Nanobody design against a Corynebacterium sugar phosphate isomerase/epimerase

The target was a Corynebacterium protein annotated as a sugar phosphate isomerase/epimerase, possibly a single domain of it. Its site comprised an acidic helix (T59 to D71), a strand (A75 to N79) and nearby loop residues, including W55 and F80.

Target sequence: MNIILSGTFTTRQDFFTLLGRAVWGVERSAPTNLDGMVDLIRESGLSSITVTGSWQVDTLDSERIEEVCDDLDVALKLNF

The binder was a 112-residue nanobody, numbered sequentially along its chain rather than by an antibody scheme.

Starting sequence: EVQLVESGGGLVQAGGSLRLSCVASGITRPLKNMAWYRQPPGNERDWVATISSDDPFYADSVKGRFTVSRDNAKNTLYLQMNSLEPEDTATYYCWDFLRNIWGQGTLVTVSS

Predicted complex (target, then binder):
């Protein structure tokens, strides 16, 4: 499963919210933490996440998101 | 603090080759989402190549001539540039997408 998330990402919750909408739809609550992101990836068989737009998430949260993706073999991709 | 330092630039004749390096320091894990950009003299910074989780992507102008790769043991991103043309003359920058960190650049000059 390969998804594209587009928007302005100022917090990690902005990322989790769009990720939840793309994978679980609007009727299921999006993840609210990294453990929820892990659950989402494992349930969906997600292979890649392409991010487009503006990424302004702070460095620590950005590193944690990248680590989760790396650990679960999800390609976190830049789209220019 | 994460820092990126480019090297390997210089003067080369058209048709020649160069390999650029970008060394990352202050990291605890390999940087998975990095890119090369270039800024020709008097022009805007243009995207050249990206490596995202081991997958390379290239601007059309460099496809088949440039190769991006990563050595995680050395925390180094490479850009192998072959069949260089005068239009490749620029300052080359490496960039970490998720941290929005740029290197200071390395100048490549291709003469005809």

All structures and binding effects here were computed and would need confirming by experiment. Each mutant carried one replacement in the binder and was compared with the reference, the best design up to that point, beginning with the starting sequence.

1. The modelled interface after S53Y, in CDR2, was plausibly more stable. Serine had rested against target A75 and hydrogen-bonded to the L76 backbone. Tyrosine kept both interactions and spread onto L76 and K77, while binder N33 gained a hydrogen bond to the target's L78 backbone. The broad ring probably covered the strand better. This mutant became the reference.

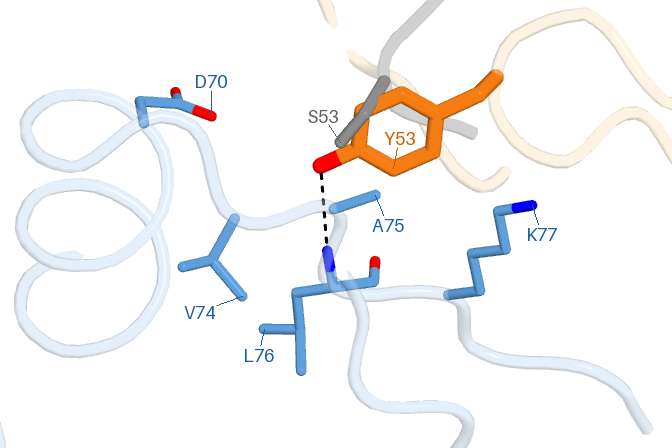
S53Y beside target A75, L76 and K77, with the old side chain gray, the new one orange and target residues blue. In every panel, a dashed line is a polar contact in that particular model; some don't hold up in repeat predictions, and the text doesn't count them.

2. Carrying F57I, in CDR2, the binder was about unchanged in predicted binding. Phenylalanine and isoleucine both only grazed target N79, and neither side chain could hydrogen-bond to its amide. Added contacts from binder S52 to target K77 and binder R99 to target T59 brought no clear benefit, so the reference stayed.

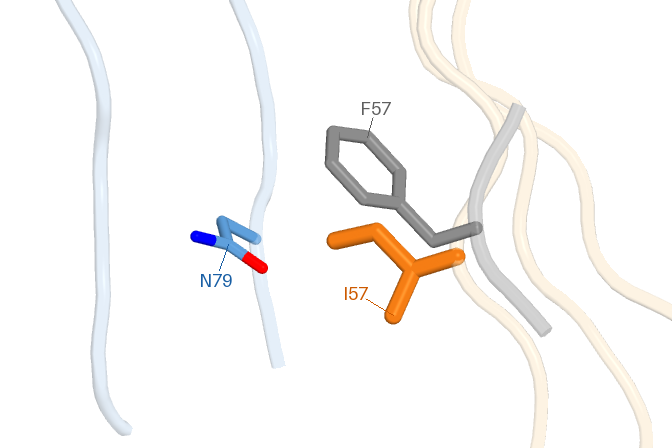
F57I near target N79.

3. R29Y, in CDR1, greatly weakened predicted binding. Arginine had lain along the target helix, forming salt bridges with E67, D70 and D71. The mutant could not be placed reliably on the target, so its contacts were unknown. A bulky, neutral ring was presumably a poor substitute for a flexible cation among these carboxylates.

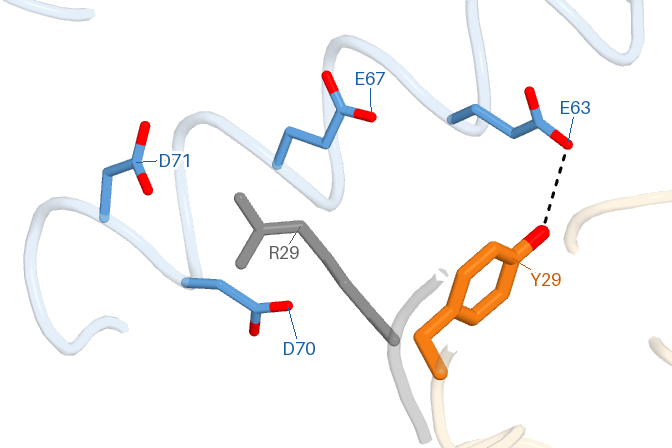
R29Y with target E67, D70 and D71.

4. When Y53M was modelled, the complex was destabilized. Methionine touched only target A75, giving up tyrosine's packing against L76 and K77 and its hydrogen bond to the L76 backbone. A new contact between binder R99 and target T59 evidently did not compensate.

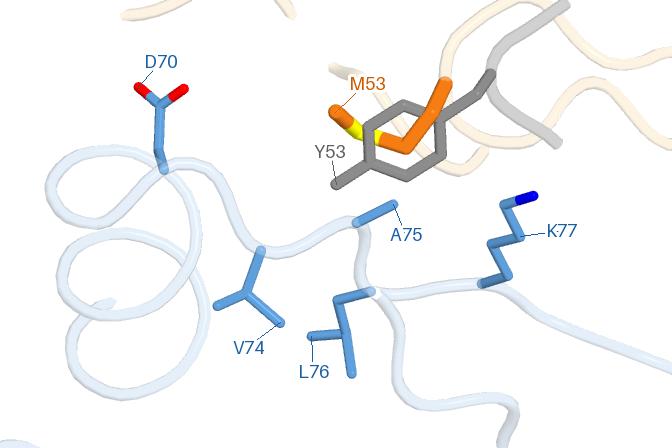
Y53M with target A75, L76 and K77.

5. The predicted interface after N33T, in CDR1, was less stable. Asparagine had hydrogen-bonded to the backbone of target L76 and L78 and packed against K77 and L78. Threonine merely brushed L78, although binder K32 gained contact with target E66. An amide can both donate and accept hydrogen bonds along a strand edge, and the shorter, branched threonine probably could not reach those partners.

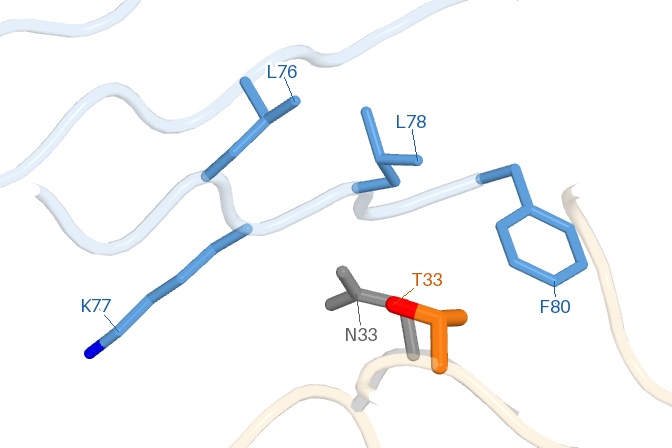
N33T with target L76, K77 and L78.

6. With Y53G, the binder was severely impaired in predicted binding. Glycine made no lasting contact where tyrosine had covered target A75 to K77. Removing the side chain stripped away that packing and the hydrogen bond, and may also have loosened CDR2.

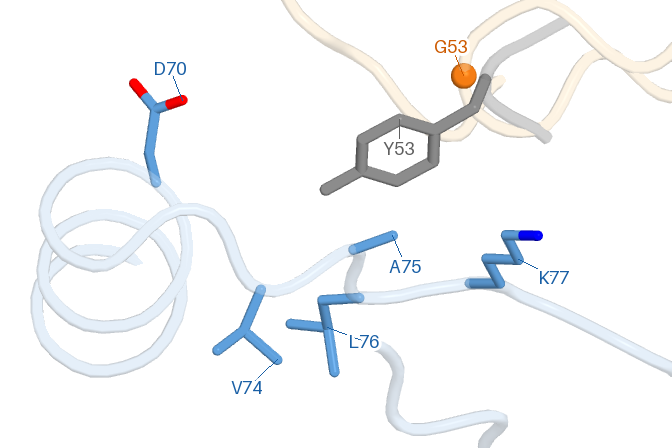
Y53G with target A75, L76 and K77.

7. Y53I weakened binding in the model. Isoleucine retained contact with target K77 but lost A75 and L76, including the backbone hydrogen bond, while binder R99 again picked up target T59. Hydrophobic bulk alone seemed unable to replace the flat ring.

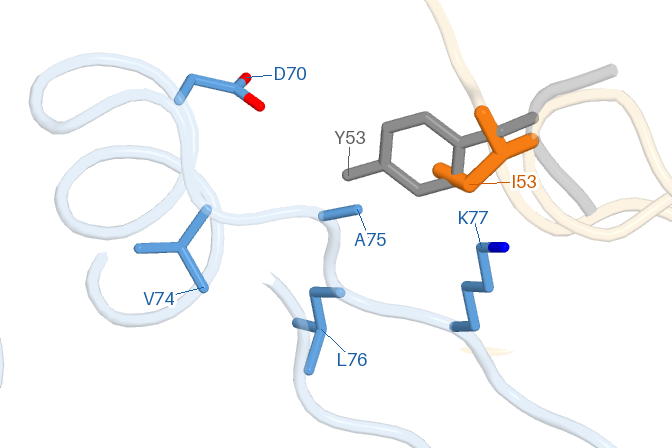
Y53I with target A75, L76 and K77.

8. Modelling F57K stabilized the complex. Where phenylalanine had hardly reached target N79, lysine hydrogen-bonded to it and to the F80 backbone. Binder R99 also gained packing and a backbone hydrogen bond with target T59. A polar side chain may have suited this end of the strand better than a hydrophobic one. The new reference carried S53Y+F57K.

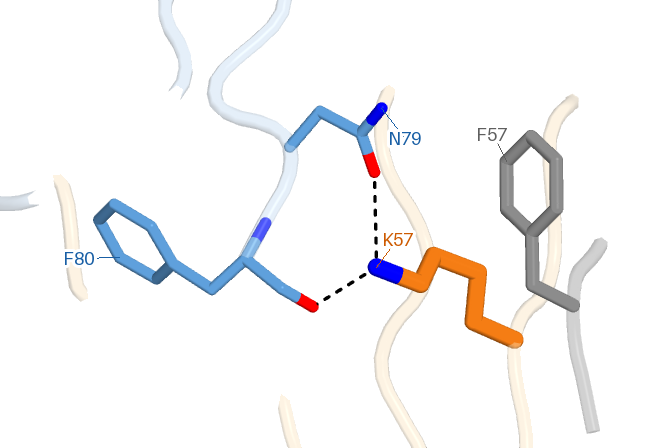
F57K with target N79 and F80.

9. After R29L, the computed interface was plausibly less stable. Leucine still lay against target E67 and D70 and added E66, but could not reproduce arginine's salt bridge with D70. On this acidic surface, extra nonpolar contact apparently did not make up for the missing charge.

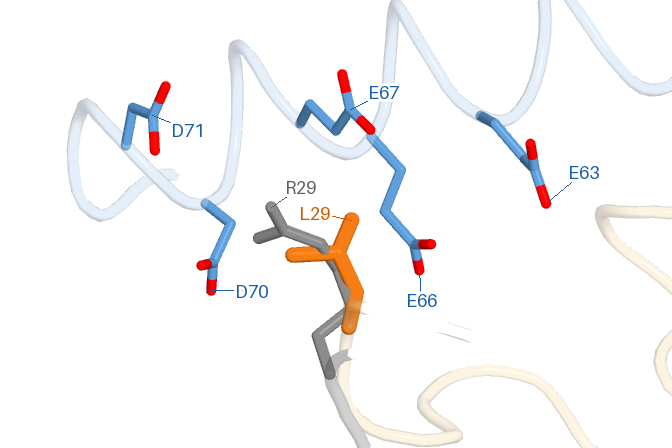
R29L with target E66, E67 and D70.

10. Carrying R99G, in CDR3, the binder was predicted to bind far more weakly than the reference. Arginine had formed salt bridges with target E63 and E66, packed against T59 and E63, and made a backbone hydrogen bond to T59. No trustworthy binding geometry emerged with glycine. The likely cause was the loss of a charged anchor, perhaps compounded by a more flexible loop.

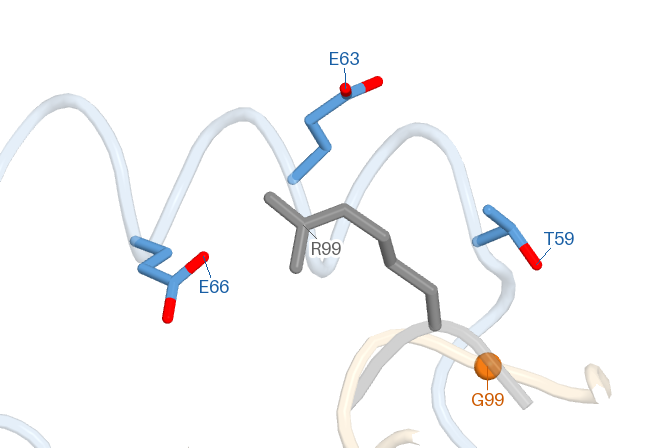
R99G with target T59, E63 and E66.

11. R29K reduced predicted binding. Lysine preserved the salt bridge and packing with target D70 but lost arginine's contact with E67. Positive charge alone was therefore not enough, and arginine's longer reach and broad guanidinium group probably fitted the helix better.

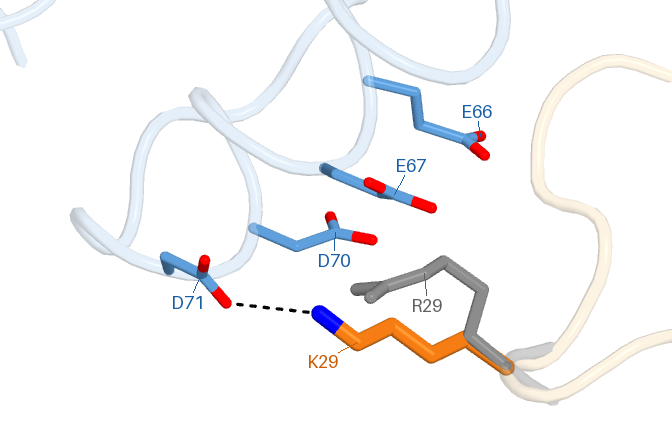
R29K with target E67 and D70.

12. When Y53M was modelled again, now alongside binder K57, the complex was destabilized. This time methionine reached target K77 as well as A75, but it still lacked tyrosine's packing and hydrogen bond at L76. The repeat suggested that engaging the middle of this stretch mattered.

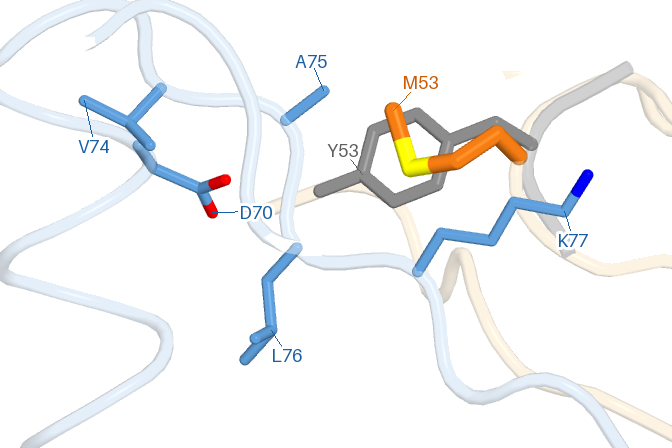
Y53M in the K57 background, with target A75, L76 and K77.

13. The modelled interface after Y53P was much less stable. Proline touched target A75 and K77 but lost the interactions with L76, and binder R29 no longer packed against target D70. Methionine had touched the same residues at a smaller cost, so proline's rigid backbone and missing amide hydrogen may have added to the penalty.

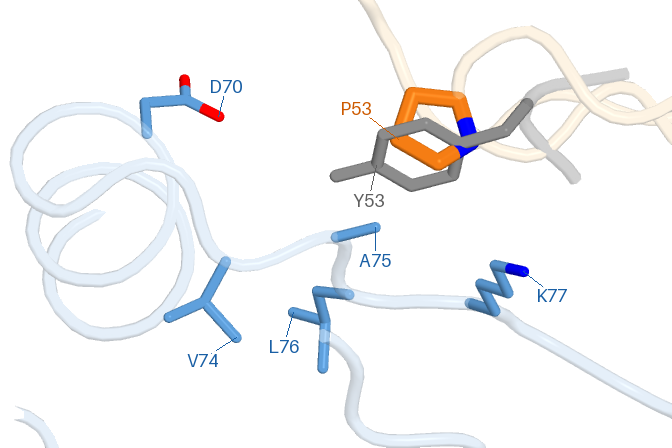
Y53P with target D70, A75, L76 and K77.

14. With Y53W, the binder was essentially unchanged in predicted binding. Tryptophan lost the packing against target L76 but kept the hydrogen bond to its backbone and still covered A75 and K77. An aromatic ring combined with that bond appeared sufficient. With no clear gain, Y53 was retained.

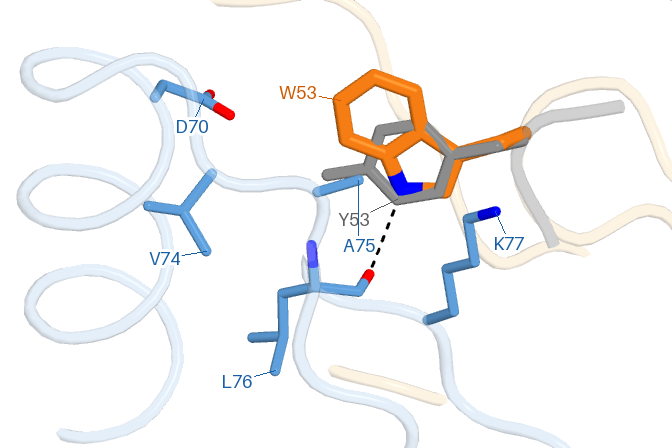
Y53W with target A75, L76 and K77.

15. F97L, in CDR3, improved predicted binding. Leucine sat against target L78 and F80, just as phenylalanine had, and binder N33 gained contact with target K77. These contacts did not readily explain the gain, though the smaller side chain may have fitted the hydrophobic patch more comfortably. The reference became S53Y+F57K+F97L.

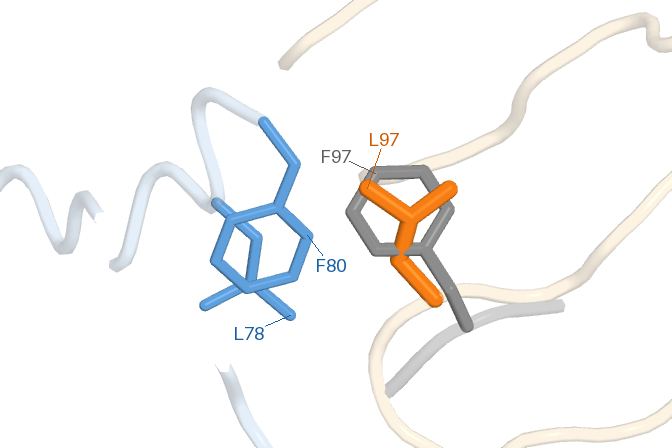
F97L with target L78 and F80.

16. When S52A, in CDR2, was modelled, the complex was largely unaffected. Alanine stayed against target K77 but lost serine's hydrogen bond to the L78 backbone. Binder R29 also lost a salt bridge with target E67, and binder L98 a backbone hydrogen bond to target W55. These interactions seemed dispensable here, but the mutant offered no advantage and S52 stayed.

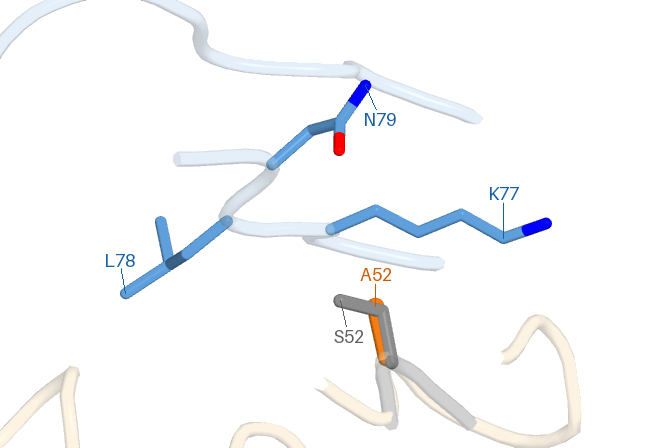
S52A with target K77 and L78.

17. The predicted interface after N33K was far less stable. Asparagine had fitted against target K77 and L78 while bonding to the L76 and L78 backbone, whereas the lysine mutant had no dependable placement. Its long, charged side chain could not mimic the amide's hydrogen bonding and may have crowded the strand near target K77.

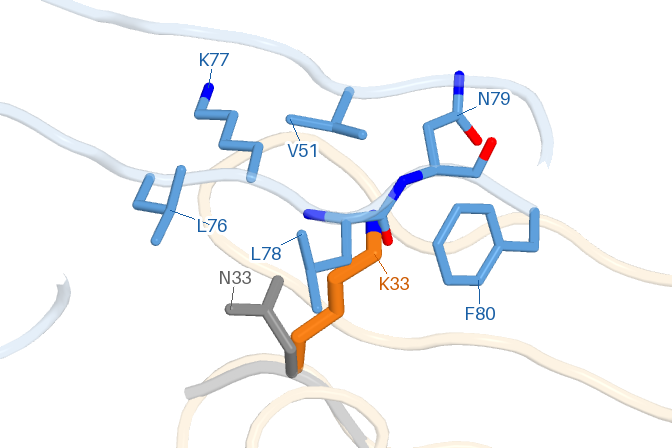
N33K laid onto the earlier design's pose, with target L76, K77 and L78.

18. Carrying K57N, the binder matched the reference in predicted binding, or nearly so. Lysine had packed against target N79 and hydrogen-bonded to it, while asparagine made only a glancing contact. That bond was thus unlikely to be the whole explanation for the earlier gain from F57K, and replacing a hydrophobic residue with a polar one may have mattered more. K57 was kept.

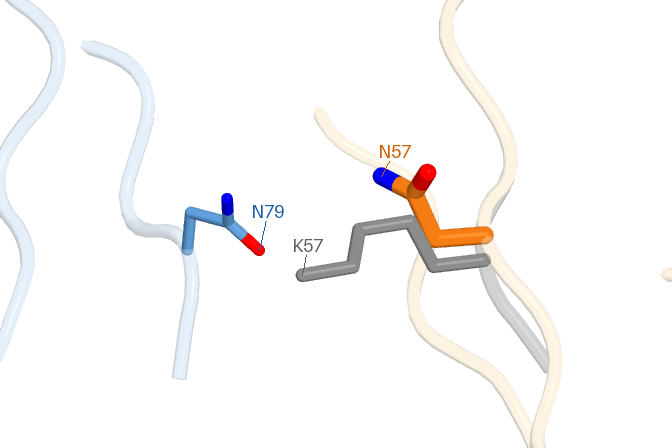
K57N near target N79.

19. Y53N weakened computed binding. Asparagine kept the contact with target A75 and the hydrogen bond to the L76 backbone, but lost the packing against L76 and K77. Much like the original serine, it apparently supplied the bond without enough surface coverage.

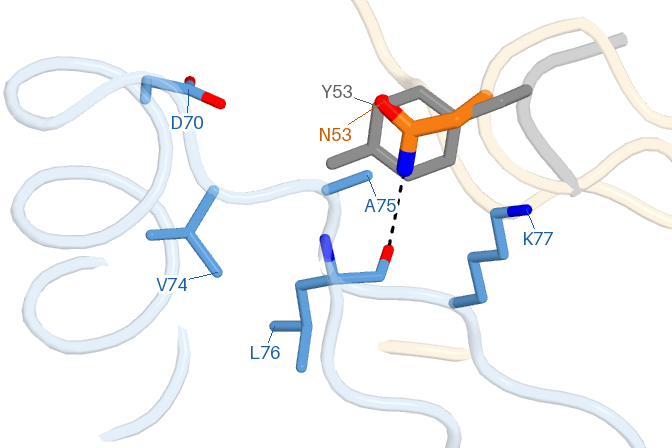
Y53N with target A75, L76 and K77.

The best design overall was S53Y+F57K+F97L. It had a confidently modelled interface and was predicted to bind far better than the starting nanobody.

Final sequence: EVQLVESGGGLVQAGGSLRLSCVASGITRPLKNMAWYRQPPGNERDWVATISYDDPKYADSVKGRFTVSRDNAKNTLYLQMNSLEPEDTATYYCWDLLRNIWGQGTLVTVSS

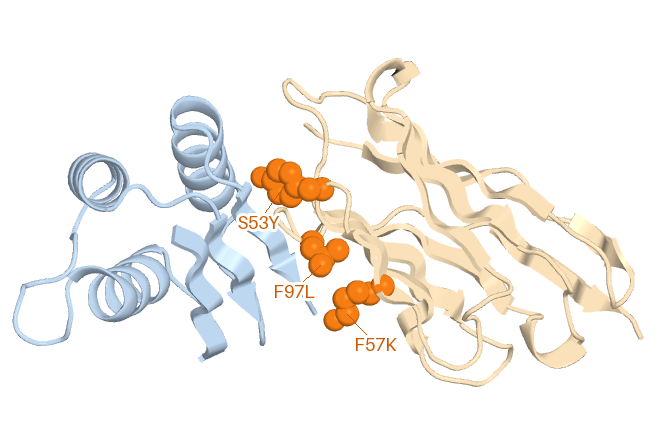
The whole final complex, with the target pale blue, the binder pale orange and side chains differing from the start as orange spheres.

Against the target's acidic helix, the predictions favored arginine at binder position 29, facing E67 and D70, and at 99, facing E63 and E66. Along the target strand, they favored asparagine at binder position 33 to bond with the L76 and L78 backbone, and tyrosine or tryptophan at 53 to cover A75 to K77 while hydrogen-bonding to L76. Leucine was preferred to phenylalanine at binder position 97, against target L78 and F80. Binder position 57 did best with polar lysine or asparagine, and 52 accepted serine or alanine. Binder K32, D55 and L98 also contacted the target but were never varied.

The predictions argued against non-aromatic residues at binder position 53, especially glycine and proline, and against threonine or lysine at 33. They also disfavored giving up either arginine on the helix, even for lysine at 29.